Tuning a nanobody against a MoaD/ThiS family protein

The target is a MoaD/ThiS family protein, or one domain of it: MADVKLPAAFHVLTGGRKKLPVEGDSVREVLVGLDRECPGVLDRLMDKEGSVKRYVNVYRNDSDIRELAGLETTVANDDVIWIVPAVAGGSGA

The starting binder is a nanobody, numbered sequentially along its chain: EVKLVESGGGLVQPGGSLRLSCAASGSIFPFVFMGWYRQTPGKQRDLVADILIGGSTNYGDSVKGRFTISRDNTKNTVYLQMNSLKPEDTAVYYCYGVDLSLAEYWGQGTQVTVSS

Here is the predicted structure of the unmutated complex.
């Protein structure tokens, strides 16, 4: 299971939980699993085309997934997935 | 309480210009994202333009070259300069913003009407 760490605005959707264990073999699967447990999360993270919104960054451990394989980045047990605002410069690769 | 307060809508002739403003009152920190969507009756809201805290912009295809989005982070305000307005630009324009916690906010909407 991966630990998903969420910003404060999501805590109303998670019943106040700041982090959740979620199963998935990729970041995409983890985010889908997160939405299954806490409905509404995907709509806040993803655009209609299925991409992460421009103002959201997603990290696996210490790496921005845009520098890896994006949503198809593999996820192992005990990985940490960070969902954070895109405050540094505002543009990703 | 954080609110998005819109101004600048109205009636204008084809070829005219309008400037919309939207201020995020009640927040001392700049929003990570601000932008404008528009909606005509019976349709979904369409992206007009958006701007990230760092200044990166994005535009809907139908407004590129005619509309310019900008922001003043010290006032937590986003602006939309609309030039060369067409009847097709007639819509309710909604301000949208996302704060540093990723909380989402919508304005009440302002009517823009382009008609002779």
């Amino acid at each position: 299971m991966a630990d998903v760490k969420l910003p404060a605005a999501f805590h109303v959707l998670t019943g106040g939980r700041k982090k959740l264990p979620v199963e998935g073999d990729s970041v995409r699967e983890v985010l889908v699993g997160l939405d299954r447990e806490c409905p509404g999360v995907l709509d806040r993270l993803m655009d209609k085309e299925g991409s992460v919104k421009r103002y959201v960054n997603v990290y696996r451990n210490d790496s921005d997934i845009r520098e890896l394989a994006g949503l198809e980045t593999t996820v192992a047990n005990d990985d940490v997935i960070w969902i954070v605002p895109a405050v540094a410069g505002g543009s990703g690769a | 309480e954080v609110k998005l307060v819109e101004s600048g809508g109205g009636l204008v002739q084809p070829g005219g210009s309008l400037r919309l403003s939207c201020a995020a009152s009640g927040s001392i920190f700049p929003f990570v994202f601000m932008g404008w969507y528009r909606q005509t009756p019976g349709k979904q809201r369409d992206l007009v333009a958006d701007i990230l805290i760092g200044g990166s912009t994005n535009y809907g295809d139908s407004v590129k070259g005619r509309f310019t989005i900008s922001r003043d982070n010290t006032k937590n305000t986003v602006y939309l300069q609309m030039n060369s307005l067409k009847p097709e630009d007639t819509a309710v324009y909604y301000c949208y913003g996302v704060d540093l916690s990723l909380a989402e906010y919508w304005g009440q909407g302002t009517q823009v009407t382009v008609s002779s």

All the structures and binding effects here come from computation, and none has been measured.

Is the Val98 to Trp variant predicted to strengthen or weaken binding to the target? Prediction: it weakens binding greatly. Val98, in the binder's CDR3 loop, rests against the target's Tyr55. With Trp there, no reliable complex emerges, perhaps because the large ring cannot fit where a compact side chain did.

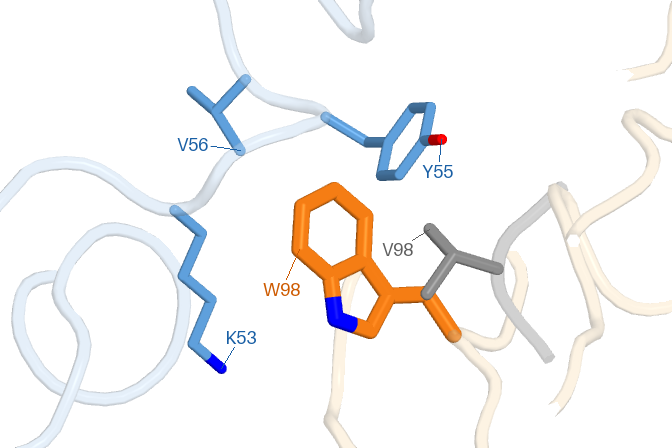
Val98 to Trp beside the target's Lys53, Tyr55 and Val56, with the old side chain gray, the new one orange and target residues blue. Throughout, dashed lines are the polar contacts of just the one model drawn; the text counts only contacts that most of the models share.

Can Asp50 to Glu be regarded as beneficial for engaging the target? Prediction: no, it is highly detrimental. Asp50 in CDR2 forms a salt bridge with the target's Arg54. Glu keeps the charge but adds a carbon, and the binder's placement becomes uncertain, suggesting that reach matters as well as charge.

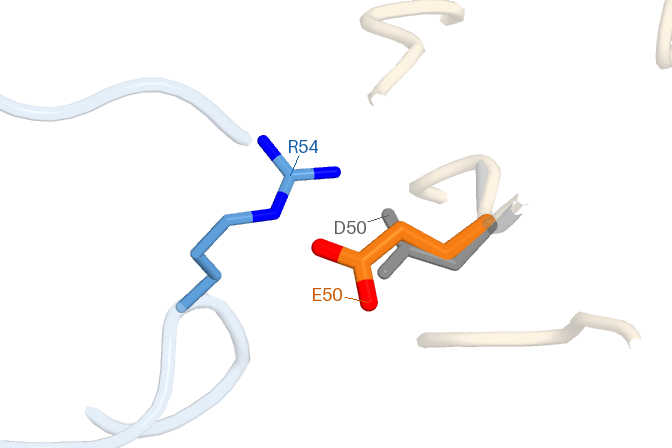
Asp50 to Glu, overlaid on the earlier pose, with the target's Arg54.

Does the Leu100 to Ile variant lose affinity for the target? Prediction: no, affinity is about preserved. This CDR3 leucine only grazes the target's Pro85 and Val87. Ile sits more firmly against Val87, but binder Val32 loses touch with target Tyr55, and binder Glu104 loses its salt bridge to target Arg44. The changes may cancel, and the starting design remains the template.

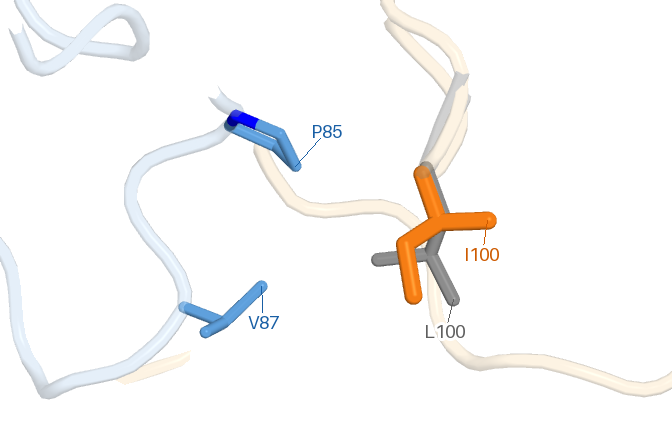
Leu100 to Ile near the target's Pro85 and Val87.

Is Asn58 to Tyr something I'd regret ordering, binding-wise? Prediction: not really; binding is essentially unchanged. Either side chain at this CDR2 position just brushes the target's Arg54, so the ring seems to add little. Binder Val32 picks up contact with target Val87, but the mutation is not kept.

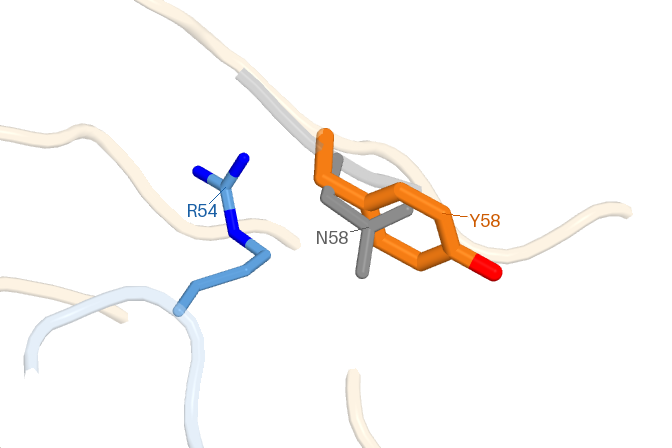
Asn58 to Tyr beside the target's Arg54.

Do Leu52 to Gln, Ser101 to Asn and Glu104 to Asp together affect how the binder binds? Prediction: they seem to, as binding weakens sharply. In the template, Leu52 in CDR2 lies against the target's Arg54 and Tyr55. In CDR3, Ser101 makes a backbone hydrogen bond with target Ala9, and Glu104 pairs with target Arg44 and Lys53. The variant has no dependable pose. Lost hydrophobic packing or a shortened acid could be responsible, but the effects cannot be separated.

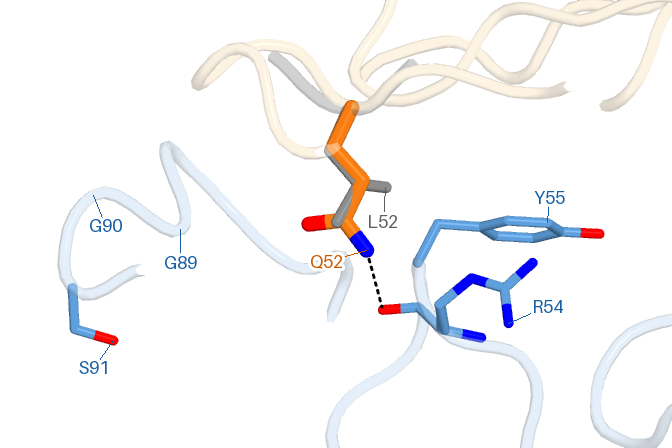
Leu52 to Gln with the target's Arg54, Tyr55, Gly89, Gly90 and Ser91.

How does Val98 to Tyr change binding to the target? Prediction: it erodes binding severely. Valine's contact with the target's Tyr55 again gives way to an unresolved complex. With both Trp and Tyr faring badly, this spot probably lacks room for an aromatic ring.

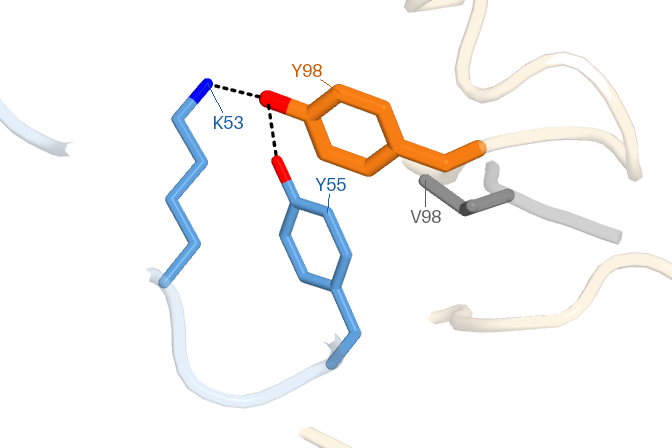
Val98 to Tyr near the target's Lys53 and Tyr55.

Is the variant combining Asp50 to Pro, Ser56 to Pro and Tyr96 to Phe predicted to strengthen or weaken binding? Prediction: it weakens binding greatly. Asp50 and Ser56 in CDR2 both bond to the target's Arg54, while Tyr96 at the base of CDR3 hydrogen bonds to target Tyr55. The mutations remove all these polar side-chain groups, and the prolines may distort CDR2. No convincing pose remains to show which matters most.

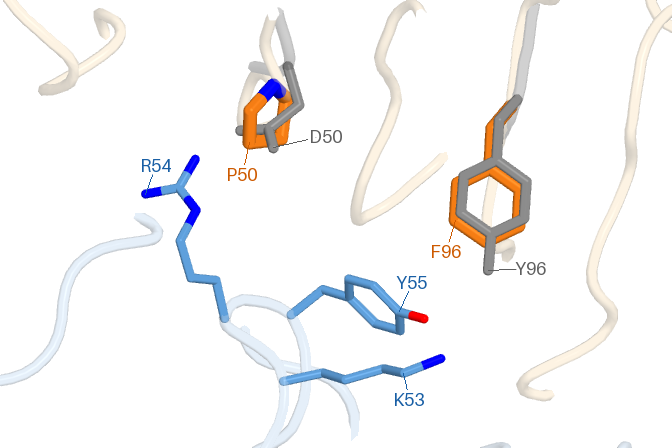
Tyr96 to Phe and Asp50 to Pro, overlaid on the earlier pose, with the target's Lys53, Arg54 and Tyr55.

Can Leu102 to Phe be regarded as beneficial for engaging the target? Prediction: yes, it is beneficial. Leu102 in CDR3 occupies a largely hydrophobic patch formed by the target's Pro7, Phe10, Tyr55, Val56 and Pro85. Phe gives up Pro7 and a backbone hydrogen bond to target Arg44, but nestles against Arg44 and Leu45, probably filling the site better.

The pose shifts too. Binder Ser101 now lies against target Ala9 and hydrogen bonds to Arg44, and binder Phe33 reaches target Arg54. The binder's Tyr96 loses its bond to Tyr55, and its Glu104 loses the bridge to Arg44. This variant becomes the template.

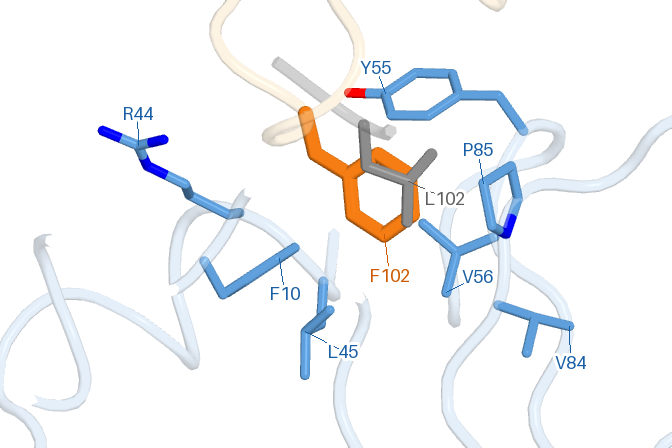
Leu102 to Phe among the target's Phe10, Arg44, Leu45, Tyr55, Val56, Val84 and Pro85.

Does the variant with Phe33 to Asn, Ser101 to Gly and Ala103 to Leu lose affinity? Prediction: yes, affinity is lost. In CDR1, Asn33 keeps contact with the target's Tyr55 but not Arg54. In CDR3, Leu103 presses against target Arg44, which Ala barely reached. Gly101 retains the backbone bond to Arg44 but loses serine's side-chain bond and its contact with target Ala9. That is a plausible cost, though not an isolated one.

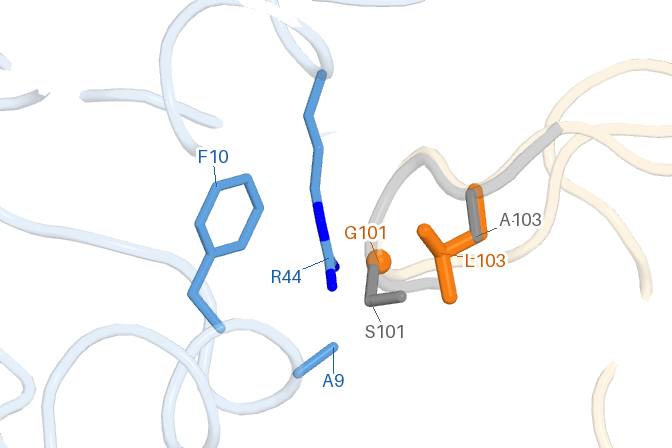
Ser101 to Gly and Ala103 to Leu by the target's Ala9, Phe10 and Arg44.

Is Ile53 to Trp something I'd regret ordering? Prediction: probably; binding gets worse. Both side chains at this CDR2 position lean on the target's Val87, so the extra bulk finds no new partner. The contacts do not explain the decline.

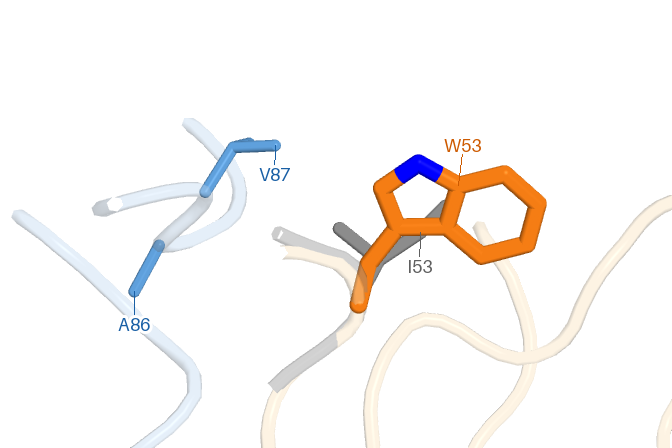
Ile53 to Trp beside the target's Ala86 and Val87.

Do Phe33 to Asn, Leu100 to Arg and Ala103 to Leu together affect binding? Prediction: they seem to, as binding improves. Asn33 again touches the target's Tyr55, and Leu103 lies along target Arg44. Arg100 only skims the target's Pro7, Ala9 and Phe10, in what may be an exposed spot suited to a charged side chain. Compared with the earlier Asn33 and Leu103 variant, this one keeps Ser101 and adds Arg100, and either could account for the difference. All three mutations join the template.

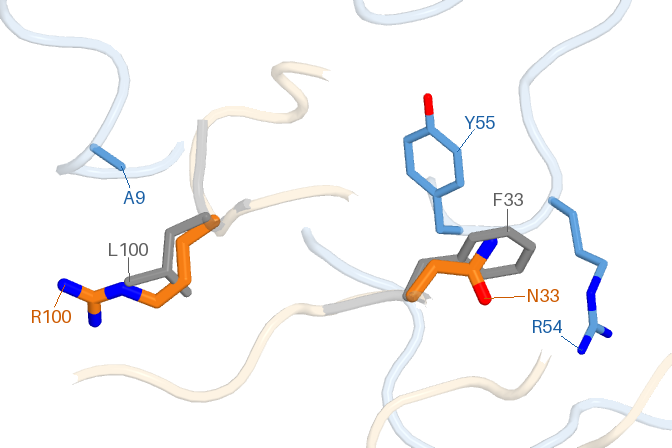
Phe33 to Asn and Leu100 to Arg with the target's Ala9, Arg54 and Tyr55.

How does Arg100 to Tyr change binding? Prediction: it erodes binding. Tyr skims the same target residues as Arg, while binder Ile53 loses contact with target Val87. Any advantage of Arg is probably indirect, since neither side chain engages the target firmly.

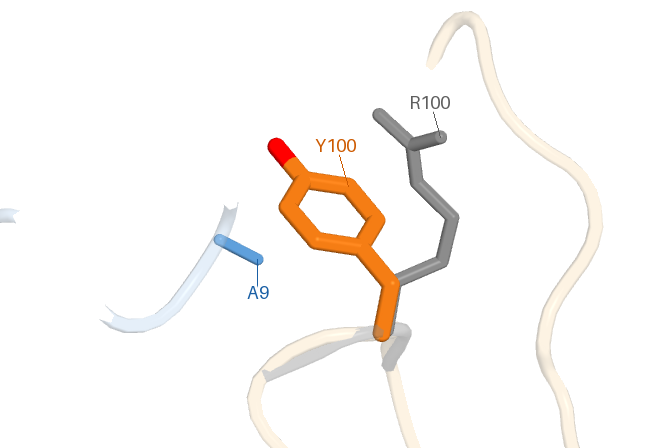
Arg100 to Tyr near the target's Ala9.

Is the Phe102 to Leu variant predicted to strengthen or weaken binding? Prediction: it weakens binding greatly. Leu no longer reaches the target's Leu45 or Val56, binder Ser101 loses its Ala9 contact and side-chain bond to Arg44, and binder Val32 leaves target Pro85. Hydrogen bonds return from binder Ser56 to Arg54 and binder Tyr96 to Tyr55, but apparently cannot compensate. This reversal supports the ring's role as an anchor.

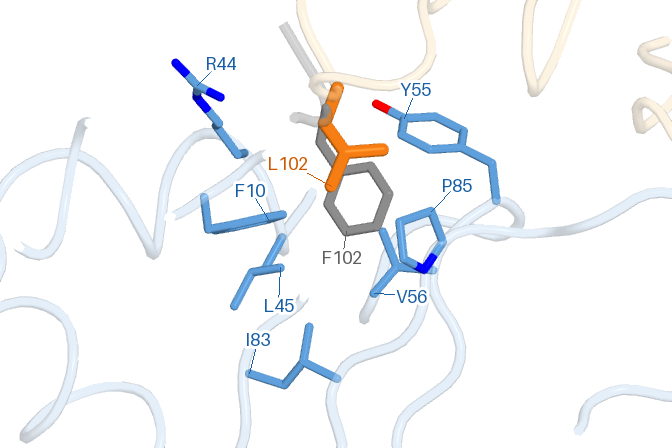
Phe102 to Leu among the target's Phe10, Arg44, Leu45, Tyr55, Val56, Ile83 and Pro85.

Can Leu52 to Ile be regarded as beneficial? Prediction: no, it is highly detrimental. Ile keeps the target's Arg54 and Tyr55 but misses Ala86. Neighboring Ile53 gains target Ala86 and Ala88, yet the binder's Val32 loses Pro85, its Ser101 loses a bond to Arg44, and its Glu104 loses one to Tyr55. Branching closer to the backbone may nudge the whole interface out of alignment.

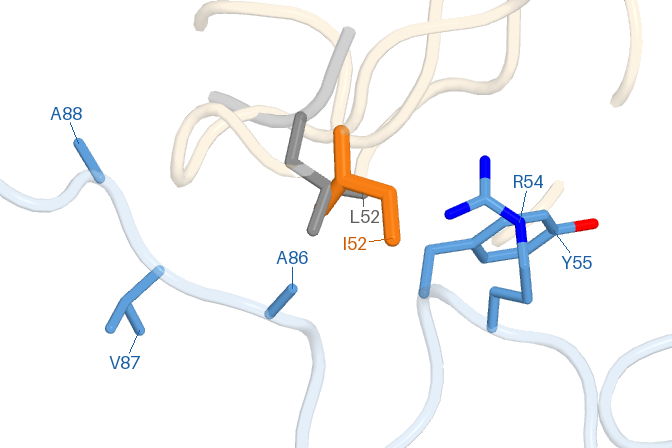
Leu52 to Ile with the target's Arg54, Tyr55, Ala86, Val87 and Ala88.

Does the variant with Ile51 to Met, Arg100 to Tyr and Phe102 to Leu lose affinity? Prediction: yes, a great deal. Met51 in CDR2 loses isoleucine's faint contact with the target's Arg54, Tyr100 stays peripheral, and Leu102 lets go of target Arg44 and Leu45. The last two mutations were each unfavorable alone, so they could explain the drop without Met51.

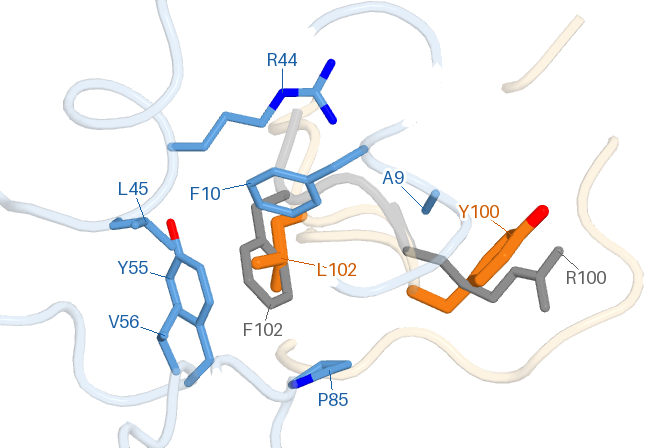
Phe102 to Leu and Arg100 to Tyr with the target's Ala9, Phe10, Arg44, Leu45, Tyr55, Val56 and Pro85.

Would I regret ordering Asn33 to Gly, Leu52 to Gln and Glu104 to Asp together? Prediction: probably; binding gets much worse. All three template residues touch the target's Tyr55, and Glu104 also forms a salt bridge with target Lys53. Changing them at once may strip away support around that ring, though the complex is too uncertain to tell.

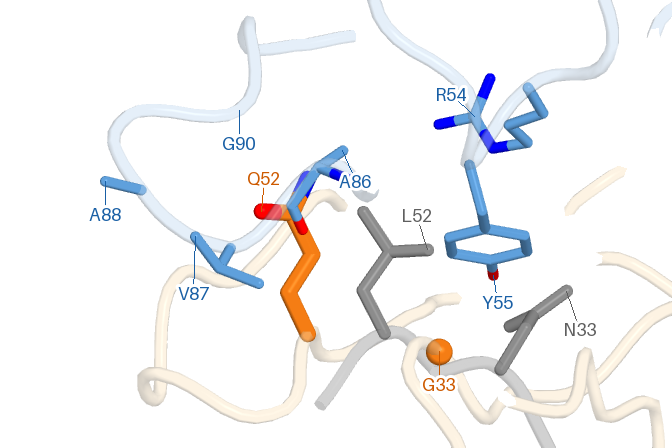
Leu52 to Gln and Asn33 to Gly near the target's Arg54, Tyr55, Ala86, Val87, Ala88 and Gly90.

Does Ser101 to Asp affect binding? Prediction: it seems to, as binding weakens sharply. An acid near the target's Arg44 sounds attractive, but Asp forms no salt bridge and loses serine's hydrogen bonds to it, keeping only the contact with target Ala9. New CDR2 contacts with the target's Arg54, Ala86 and Ala88 do not make up for it. Serine's small hydroxyl probably fits better.

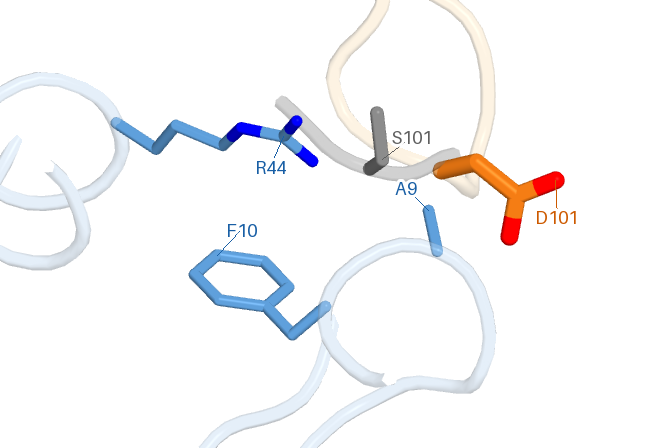
Ser101 to Asp beside the target's Ala9, Phe10 and Arg44.

How does Tyr96 to Glu change binding? Prediction: it leaves binding about as is. In this template, Tyr96 only grazes the target's Tyr55, and Glu makes no lasting contact, so there seems little to lose. The template stays.

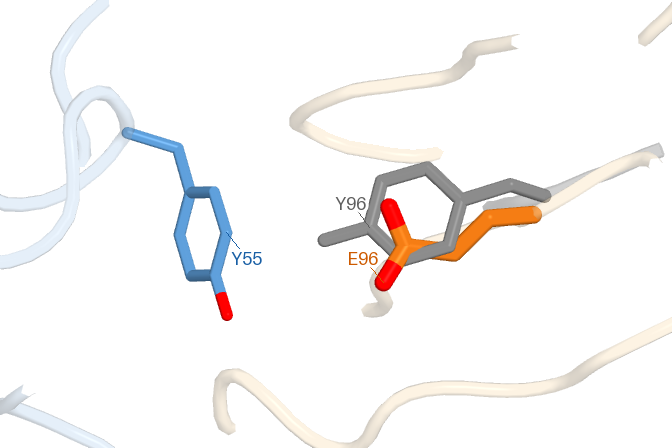
Tyr96 to Glu near the target's Tyr55.

Is the variant with Asp50 to Leu, Gly54 to Ala and Ser56 to Asp predicted to strengthen or weaken binding? Prediction: it weakens binding greatly. In the template's CDR2, Asp50 pairs with the target's Arg54, Gly54 makes a backbone bond with target Val87, and Ser56 contacts target Arg54 and Ala88. The variant finds no credible pose. Leu cannot form the salt bridge, but the other mutations may also disturb the loop.

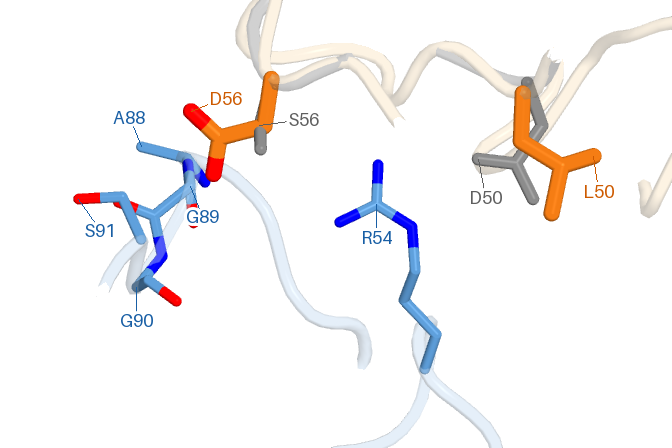
Ser56 to Asp and Asp50 to Leu, overlaid on the earlier pose, with the target's Arg54, Ala88, Gly89, Gly90 and Ser91.

The best design overall carries Phe33 to Asn, Leu100 to Arg, Leu102 to Phe and Ala103 to Leu. It is predicted to bind far better than the start, with moderate confidence in its interface.

Its sequence is: EVKLVESGGGLVQPGGSLRLSCAASGSIFPFVNMGWYRQTPGKQRDLVADILIGGSTNYGDSVKGRFTISRDNTKNTVYLQMNSLKPEDTAVYYCYGVDRSFLEYWGQGTQVTVSS

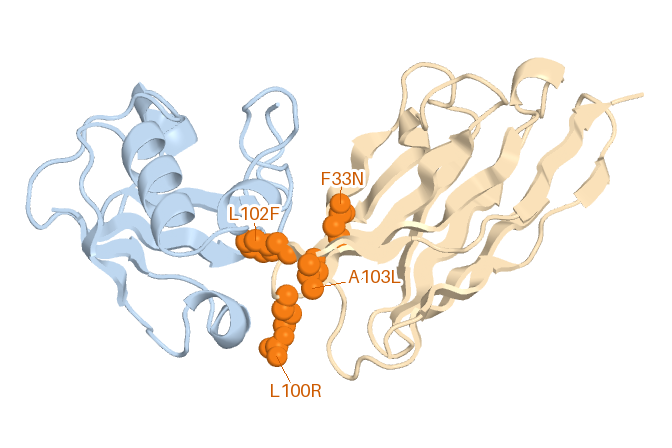
The final complex, with the target pale blue, the binder pale orange and side chains that differ from the start as orange spheres.

For this target, the predictions favor Phe at binder position 102, filling the site lined by the target's Phe10, Arg44, Leu45, Tyr55, Val56 and Pro85. Beside it, they favor a small hydrogen-bonding Ser101 facing target Arg44. Around the target's Arg54 and Tyr55, they favor a short acid at binder position 50, Leu at 52 and a compact Val at 98. Binder Glu104, paired with target Lys53, and the CDR2 backbone bonds look worth keeping, while Asn33, Arg100 and Leu103 are supported mainly as a set.

Binder positions 58 and 96 appear tolerant of the changes tried. The predictions argue against large aromatics at 53 and 98, Tyr in place of Arg100, Asp at 101 and Leu at 102. They also warn against swaps that look conservative: Asp50 to Glu and Leu52 to Ile are both computed to cost a great deal of binding.